The target was a LuxR family transcriptional regulator from Pandoraea.

Target sequence: MEWGRQYARLVEMLDIAARETKSPAIQRSPFVDSRGNVQMDEITKFPIFGFNGKVLGIVTYRHDITRTIPPVRVYQIHRYFHPIAEAIKRSLVFFGADTDFLFLPTEAQIYVFLLRSERYSNKEIARFMGISDRTVECHCATLRNKIVDGDLAHVIHILKRKMSCDENSIQS

Starting nanobody, numbered sequentially along the chain: QVQLVESGGGLVQVGGSLRLSCVVSGSVPLYLPMGWYRQAPGKRREMVADIFIDGFTIYAGSVKGRFTISRDNAKKTSYLQMNNVKPEDTGVYYCRLGGVRDYWGQGTQVTVSS

The predicted pose of the binder on its target:
Amino acid sequence: MEWGRQYARLVEMLDIAARETKSPAIQRSPFVDSRGNVQMDEITKFPIFGFNGKVLGIVTYRHDITRTIPPVRVYQIHRYFHPIAEAIKRSLVFFGADTDFLFLPTEAQIYVFLLRSERYSNKEIARFMGISDRTVECHCATLRNKIVDGDLAHVIHILKRKMSCDENSIQS
Amino acid sequence: QVQLVESGGGLVQVGGSLRLSCVVSGSVPLYLPMGWYRQAPGKRREMVADIFIDGFTIYAGSVKGRFTISRDNAKKTSYLQMNNVKPEDTGVYYCRLGGVRDYWGQGTQVTVSS
């Protein structure tokens, strides 16, 4: 897969950057594995110094940050690697929301759903998507018809619990 | 029918600047991600930069801090501003719309000379 080589090259370039600057080098990048699973990685490389101040080595942290980025970006990185229908299915599974959809939403509808989960107004969603407020309202109505019990708010709640939006639940 | 046309390529001196443009024609959702890839002679095509619907950007490590991607959705155009170019930036630059399997331009040559 071409992306695997580009990702490896990115990791290599970060190693060089950390060595040359003698300071941490950080980069975020989408990653897709051989099974098609998609995530957003944050790659951090820290130089380790010897007694003389020369770089002896590099420590690498690779951290899956997919649950800390906006839901719309999660869909977009899936869409980056997969056809529309597959990207929608994989994203809904990732959000834990797949069983709450009776029918697969269209790409326009999943964008409306995800932007609503990020608390954008219909007017803001229309501007982001380059469509009318009326069209956004129509998509919302259709979404409700595709969701169990028409309960869009509940499905958004499920999605928000899956993302790392509540630090208090981590502590309890 | 969706078509992507790159422009702005050419010869540029080491340390110089160049701005690439990619115009999208046809009926296409404006919310798709846009990006730039490049291919040097004898090398594989590599990602240079991507920009998402919300303005979030991703850069290859080799261009971070030197290149800037932007988009103008009203004009259906993405831009790649290339500053402080290096010989290793030489190659064919391809515009992309959507995922890696969606829409690609035919490419524009950028040649960095000393």

All structures and binding outcomes here are predictions, with no measurements behind them.

## Variant 1: D50Y

The predicted affinity of the D50Y variant came out behind that of the starting sequence. In the binder's CDR2, D50 had hydrogen-bonded to target Y80 and rested against it. With tyrosine there, no reliable binding mode emerged, suggesting that a bulky ring could not replace the small acidic partner.

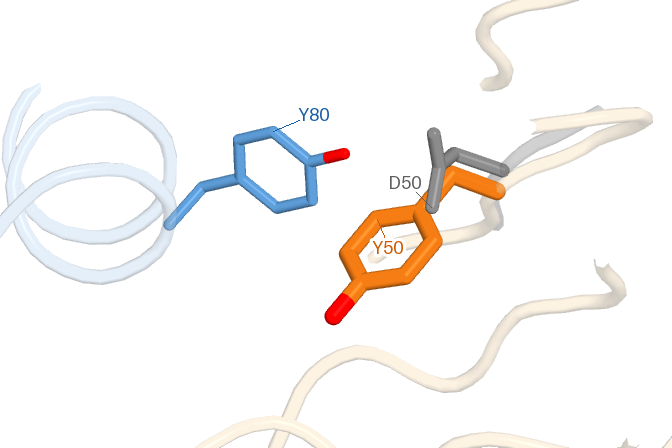
D50Y beside target Y80, with the old side chain gray, the new one orange and the target blue. Each close-up shows one of several predicted models, with close polar atoms joined by dashes; only those that persist from model to model count as bonds in the text.

## Variant 2: P33F

The computed verdict on P33F was reduced binding. P33, in CDR1, had made no consistent target contact, yet the variant could not be placed with confidence. Proline's small, rigid ring may have helped shape the loop.

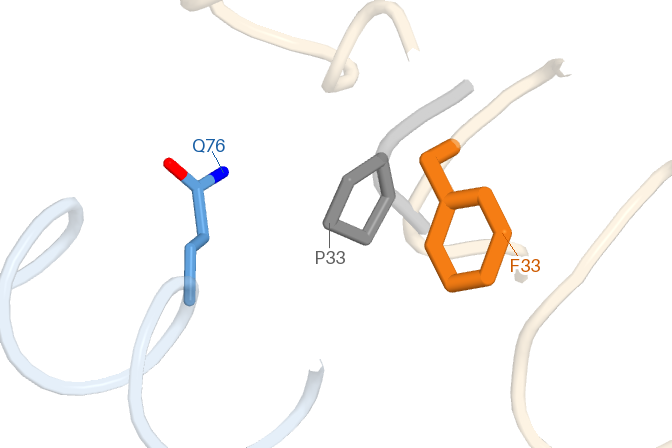
P33F near target Q76.

## Variant 3: I58L

With I58L, the binder ranked above the parent sequence in predicted binding. I58, in CDR2, had lain against target P30; leucine kept that contact and reached target S29 too. Moving the branch point farther from the backbone probably improved the fit against this strand. I58L was carried forward.

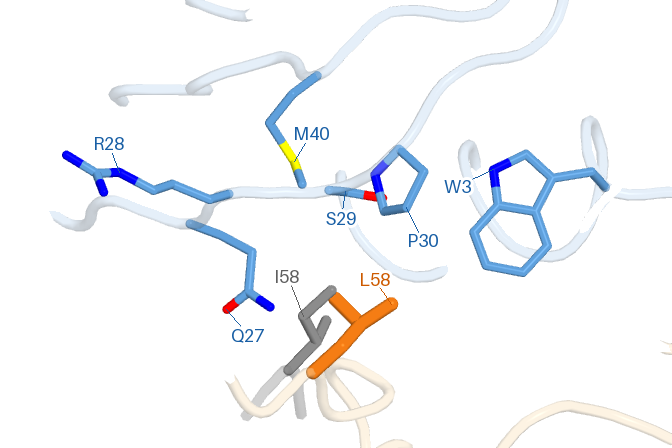
I58L with target W3, Q27 to P30, and M40.

## Variant 4: L58Y and R101Y

L58Y and R101Y were assessed together, and the predicted effect was neutral. Binder Y58 kept leucine's contacts, reached target W3 and hydrogen-bonded to target S29. In CDR3, Y101 lay along target F81, H82 and P83, where arginine had only grazed P83. Binder V100, however, lost contact with target Y80, perhaps offsetting these additions. Neither substitution was kept.

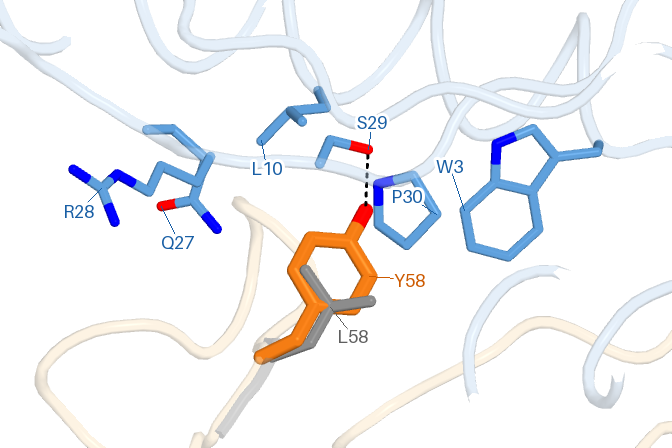
L58Y among target residues including W3, S29 and P30.

## Variant 5: I53F, L58I and G99P

Set against the parent sequence, the variant with I53F, L58I and G99P fell behind in predicted affinity. I53, in CDR2, had nestled against target Q76, Y111 and F128, whereas F53 found no stable partner. Binder I58 traded target S29 for Y80, and binder P99 pressed against target R79 and Y80. CDR1 gained contacts with target F128 and M129, but framework Y37 lost its hydrogen bond to target Y80. The loss could not be assigned to one substitution.

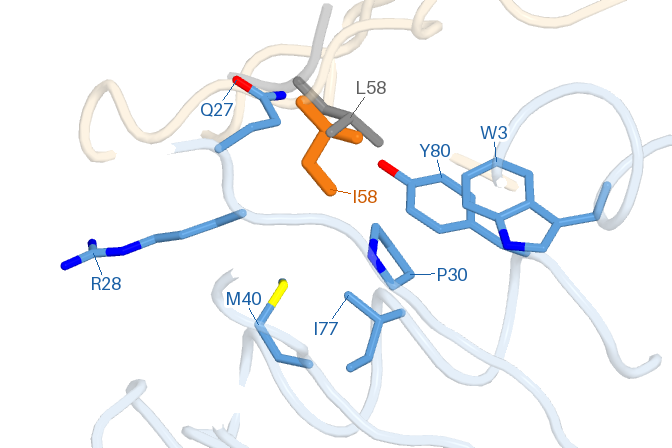
L58I among target residues including P30, I77 and Y80.

## Variant 6: I53F

For I53F alone, the verdict was weaker predicted binding. This time the ring kept isoleucine's partners and added target V72 and L115, while binder V100 lost a backbone hydrogen bond with target Y80. Broader hydrophobic packing in one loop may have come at the expense of another.

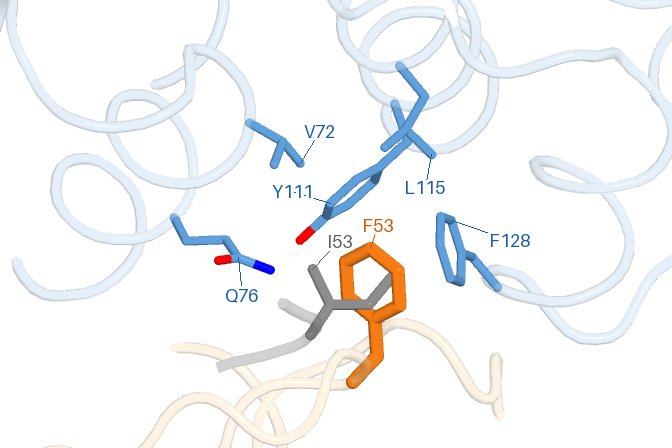
I53F with target V72, Q76, Y111, L115 and F128.

## Variant 7: G99S

With G99S, the binder was predicted to rank alongside the parent sequence. G99, in CDR3, had only brushed target R79 and Y80; serine hydrogen-bonded to the former and leaned on the latter. Binder R101 also gained contacts, but binder Y37 and R96 lost theirs with target Y80. The changes apparently cancelled, and G99S was not kept.

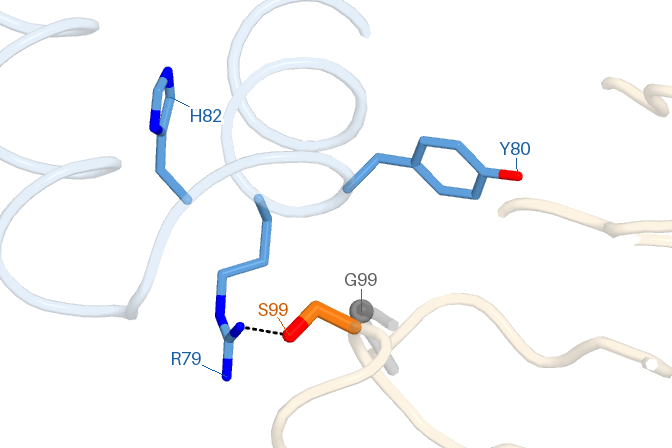
G99S with target R79, Y80 and H82.

## Variant 8: G98R and R101P

Assessed together, G98R and R101P gave a predicted gain. Binder G98 had lacked a regular partner, whereas R98 made a backbone hydrogen bond to target R79 and lay against target Y80, whose ring suits arginine's long, flat-ended side chain. Binder P101 gave up a faint contact with target P83. The nanobody shifted, bringing its F52 onto target Y80 and its D54 into a hydrogen bond with target Q76, while some framework hydrogen bonds broke. Both substitutions were carried forward, their separate contributions unknown.

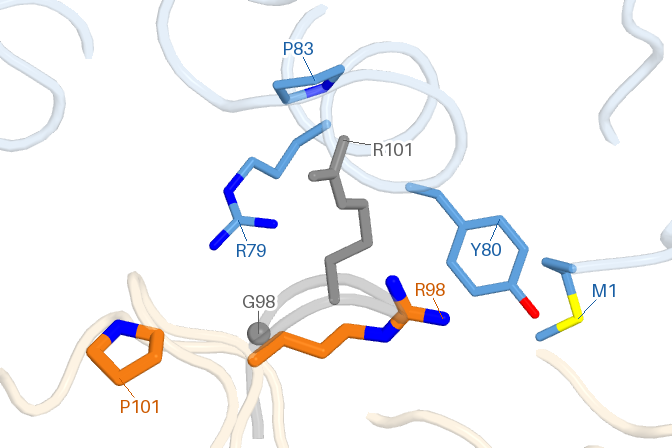
G98R and R101P with target M1, R79, Y80 and P83.

## Variant 9: L30Y and G99P

The modelled affinity of the L30Y and G99P variant came out far behind the new parent sequence. Binder L30 had rested on target G130, and binder G99 had skimmed target R79. No convincing complex formed afterward. Either added bulk in CDR1 or a stiffened CDR3 could have been responsible.

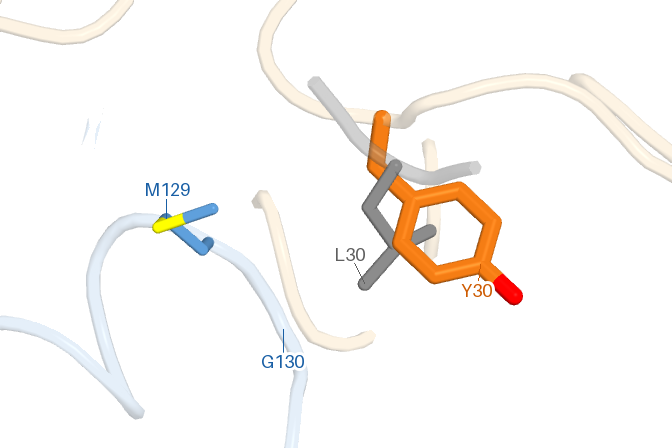
L30Y with target M129 and G130.

## Variant 10: G99S

The computed verdict on G99S, now between binder R98 and V100 with P101 nearby, was greatly reduced binding. Like glycine, serine only grazed target R79. Contacts were rearranged elsewhere, with binder D54 losing target Q76 and F128. A previously neutral substitution had become costly, possibly because the altered CDR3 depended on glycine's flexibility.

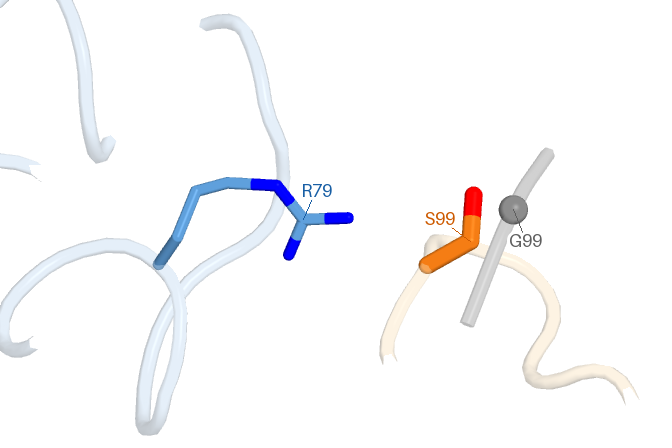
G99S beside target R79.

## Variant 11: D54E and L58F

With D54E and L58F, predicted binding ranked far below that of the parent sequence. Binder D54 had formed a salt bridge with target R73 besides contacting Q76 and F128, while binder L58 had touched target P30 and Y80. The variant had no dependable placement. Charge and hydrophobic character were preserved, so extra size at either position was a plausible cause.

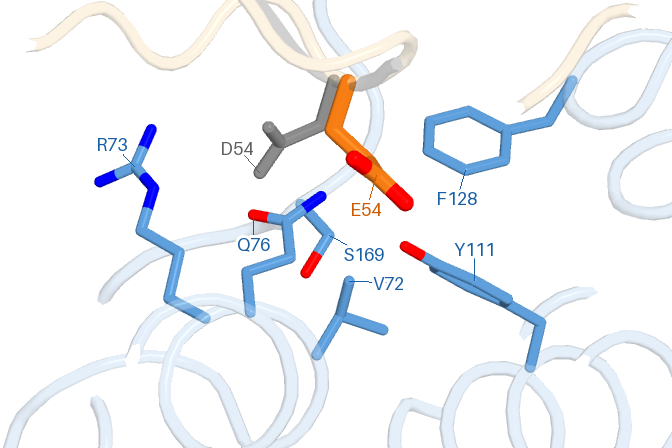
D54E, overlaid on the parent pose, near target R73, Q76 and F128.

## Variant 12: L30E and L32Y

The pairing of L30E and L32Y registered a large predicted loss. These CDR1 leucines had made modest contacts, L30 with target G130 and L32 marginally with target E107. The variant's binding mode was uncertain, so the contacts could not show whether the new charge or the larger ring was responsible.

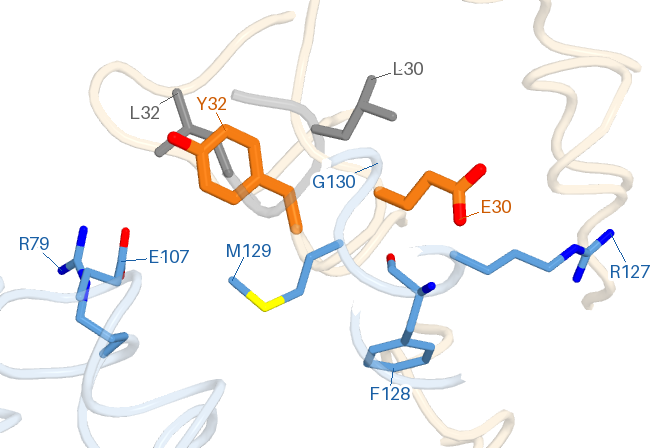
L30E and L32Y with target R79, E107 and R127 to G130.

## Variant 13: L32I and F52L

In expected affinity, the L32I and F52L variant trailed the parent sequence by a wide margin. Binder F52 had sat against target Q76 and Y80, while binder L32 had scarcely reached the target. No clear arrangement replaced this one. Losing an aromatic face against the target helix may have mattered, although position 32 had also changed in the preceding variant.

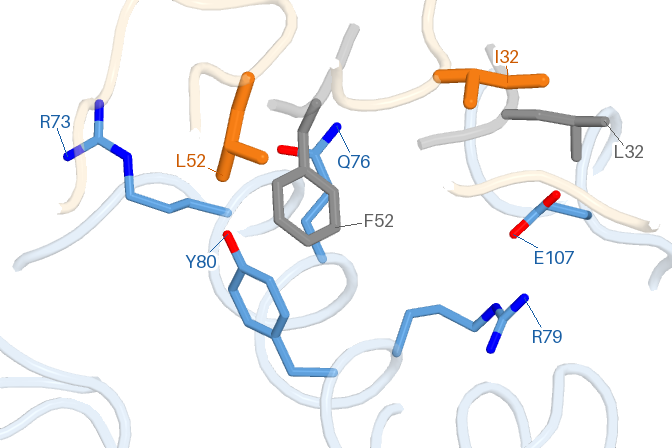
F52L and L32I with target R73, Q76, R79, Y80 and E107.

## Variant 14: Y31N, I53T and R98T

The verdict on Y31N, I53T and R98T was much weaker predicted binding. Binder Y31 had covered target E107, A108, Y111 and M129; binder I53 had met target Y111 and F128; and binder R98 had engaged target R79 and Y80. The variant could not be positioned reliably. Together, the small polar replacements probably removed too much packing surface.

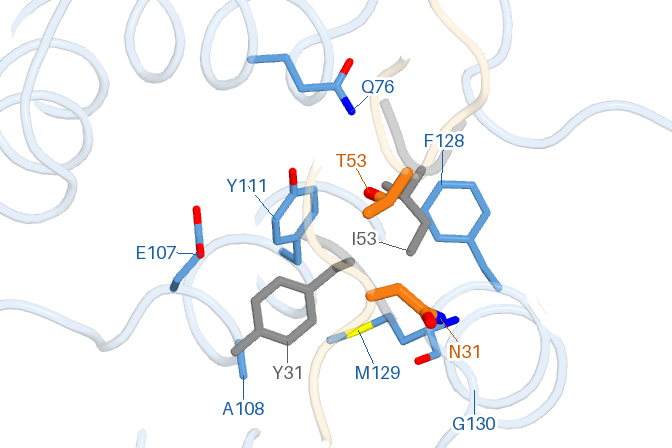
Y31N and I53T, overlaid on the parent pose, near target E107, Y111, F128 and M129.

## Variant 15: D50E, I53Y and Y59W

With D50E, I53Y and Y59W, the nanobody was predicted to bind better than the parent sequence. Binder E50 preserved the hydrogen bond to target Y80. Binder Y53 kept target F128, exchanged Y111 for V72 and hydrogen-bonded to target E118, which phenylalanine, lacking a hydroxyl, could not have done. Binder W59 remained peripheral, like the tyrosine before it.

The nanobody shifted again: its L30 formed a backbone hydrogen bond with target F128, and its Y31 left target E107 and A108 while gaining a backbone hydrogen bond to Q76. All three substitutions were carried forward, though none could be credited individually.

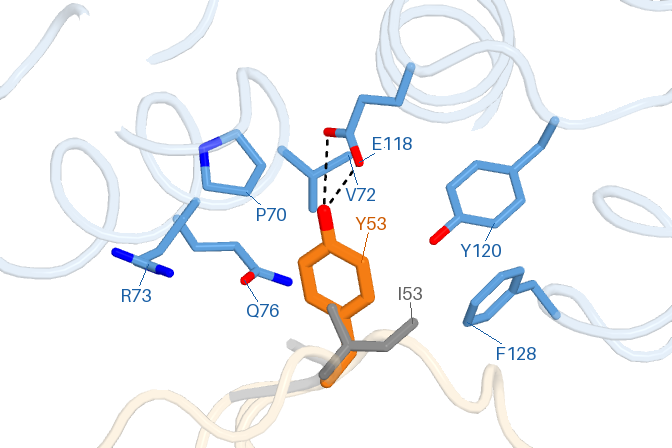
I53Y, with the old binder overlaid on the new pose, near target V72, E118 and F128.

## Variant 16: P33N, F56L and L58I

Taken together, P33N, F56L and L58I produced a large computed loss. Binder position 33 exchanged packing on target Q76 for a hydrogen bond to Y80. Binder F56 had spanned target R28, M40 and R73, but leucine reached only R73, and binder I58 lost leucine's contact with target W3. The new hydrogen bond apparently could not offset thinner CDR2 packing.

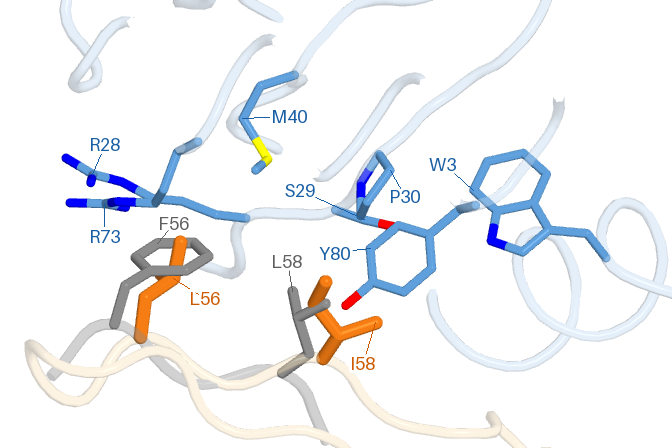
L58I and F56L among target residues including W3, R28, P30, M40 and R73.

## What the predictions favored

Variant 15 was the overall best, predicted to bind far better than the start, with a moderately confident interface. It carried D50E, I53Y, I58L, Y59W, G98R and R101P.

Final sequence: QVQLVESGGGLVQVGGSLRLSCVVSGSVPLYLPMGWYRQAPGKRREMVAEIFYDGFTLWAGSVKGRFTISRDNAKKTSYLQMNNVKPEDTGVYYCRLRGVPDYWGQGTQVTVSS

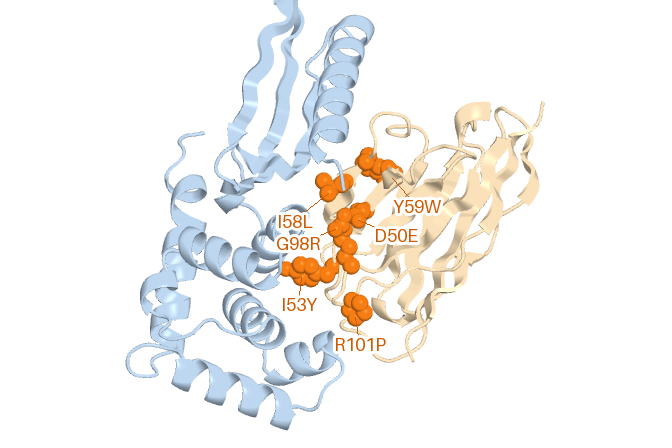
The final complex, with the target pale blue, the binder pale orange and side chains that differ from the start as orange spheres.

The predictions favored surrounding target Y80 with an acidic hydrogen-bond partner at binder position 50, an aromatic ring at 52, leucine at 58 and arginine at 98, the last introduced together with P101. Around target F128, they favored binder L30 and Y31, plus a tyrosine at 53 able to reach target E118. At target R73, they favored the binder's short, acidic D54 and broad, aromatic F56, while framework E46 paired with target R9. Many of these preferences were inferred from combined substitutions.

The predictions disfavored bulky rings at binder positions 33 and 50, phenylalanine at 53, combinations that shrank the main packing residues, and replacement of G99 once R98 and P101 were present. Added contacts alone did not ensure stronger predicted binding, particularly when existing contacts with target Y80 were lost.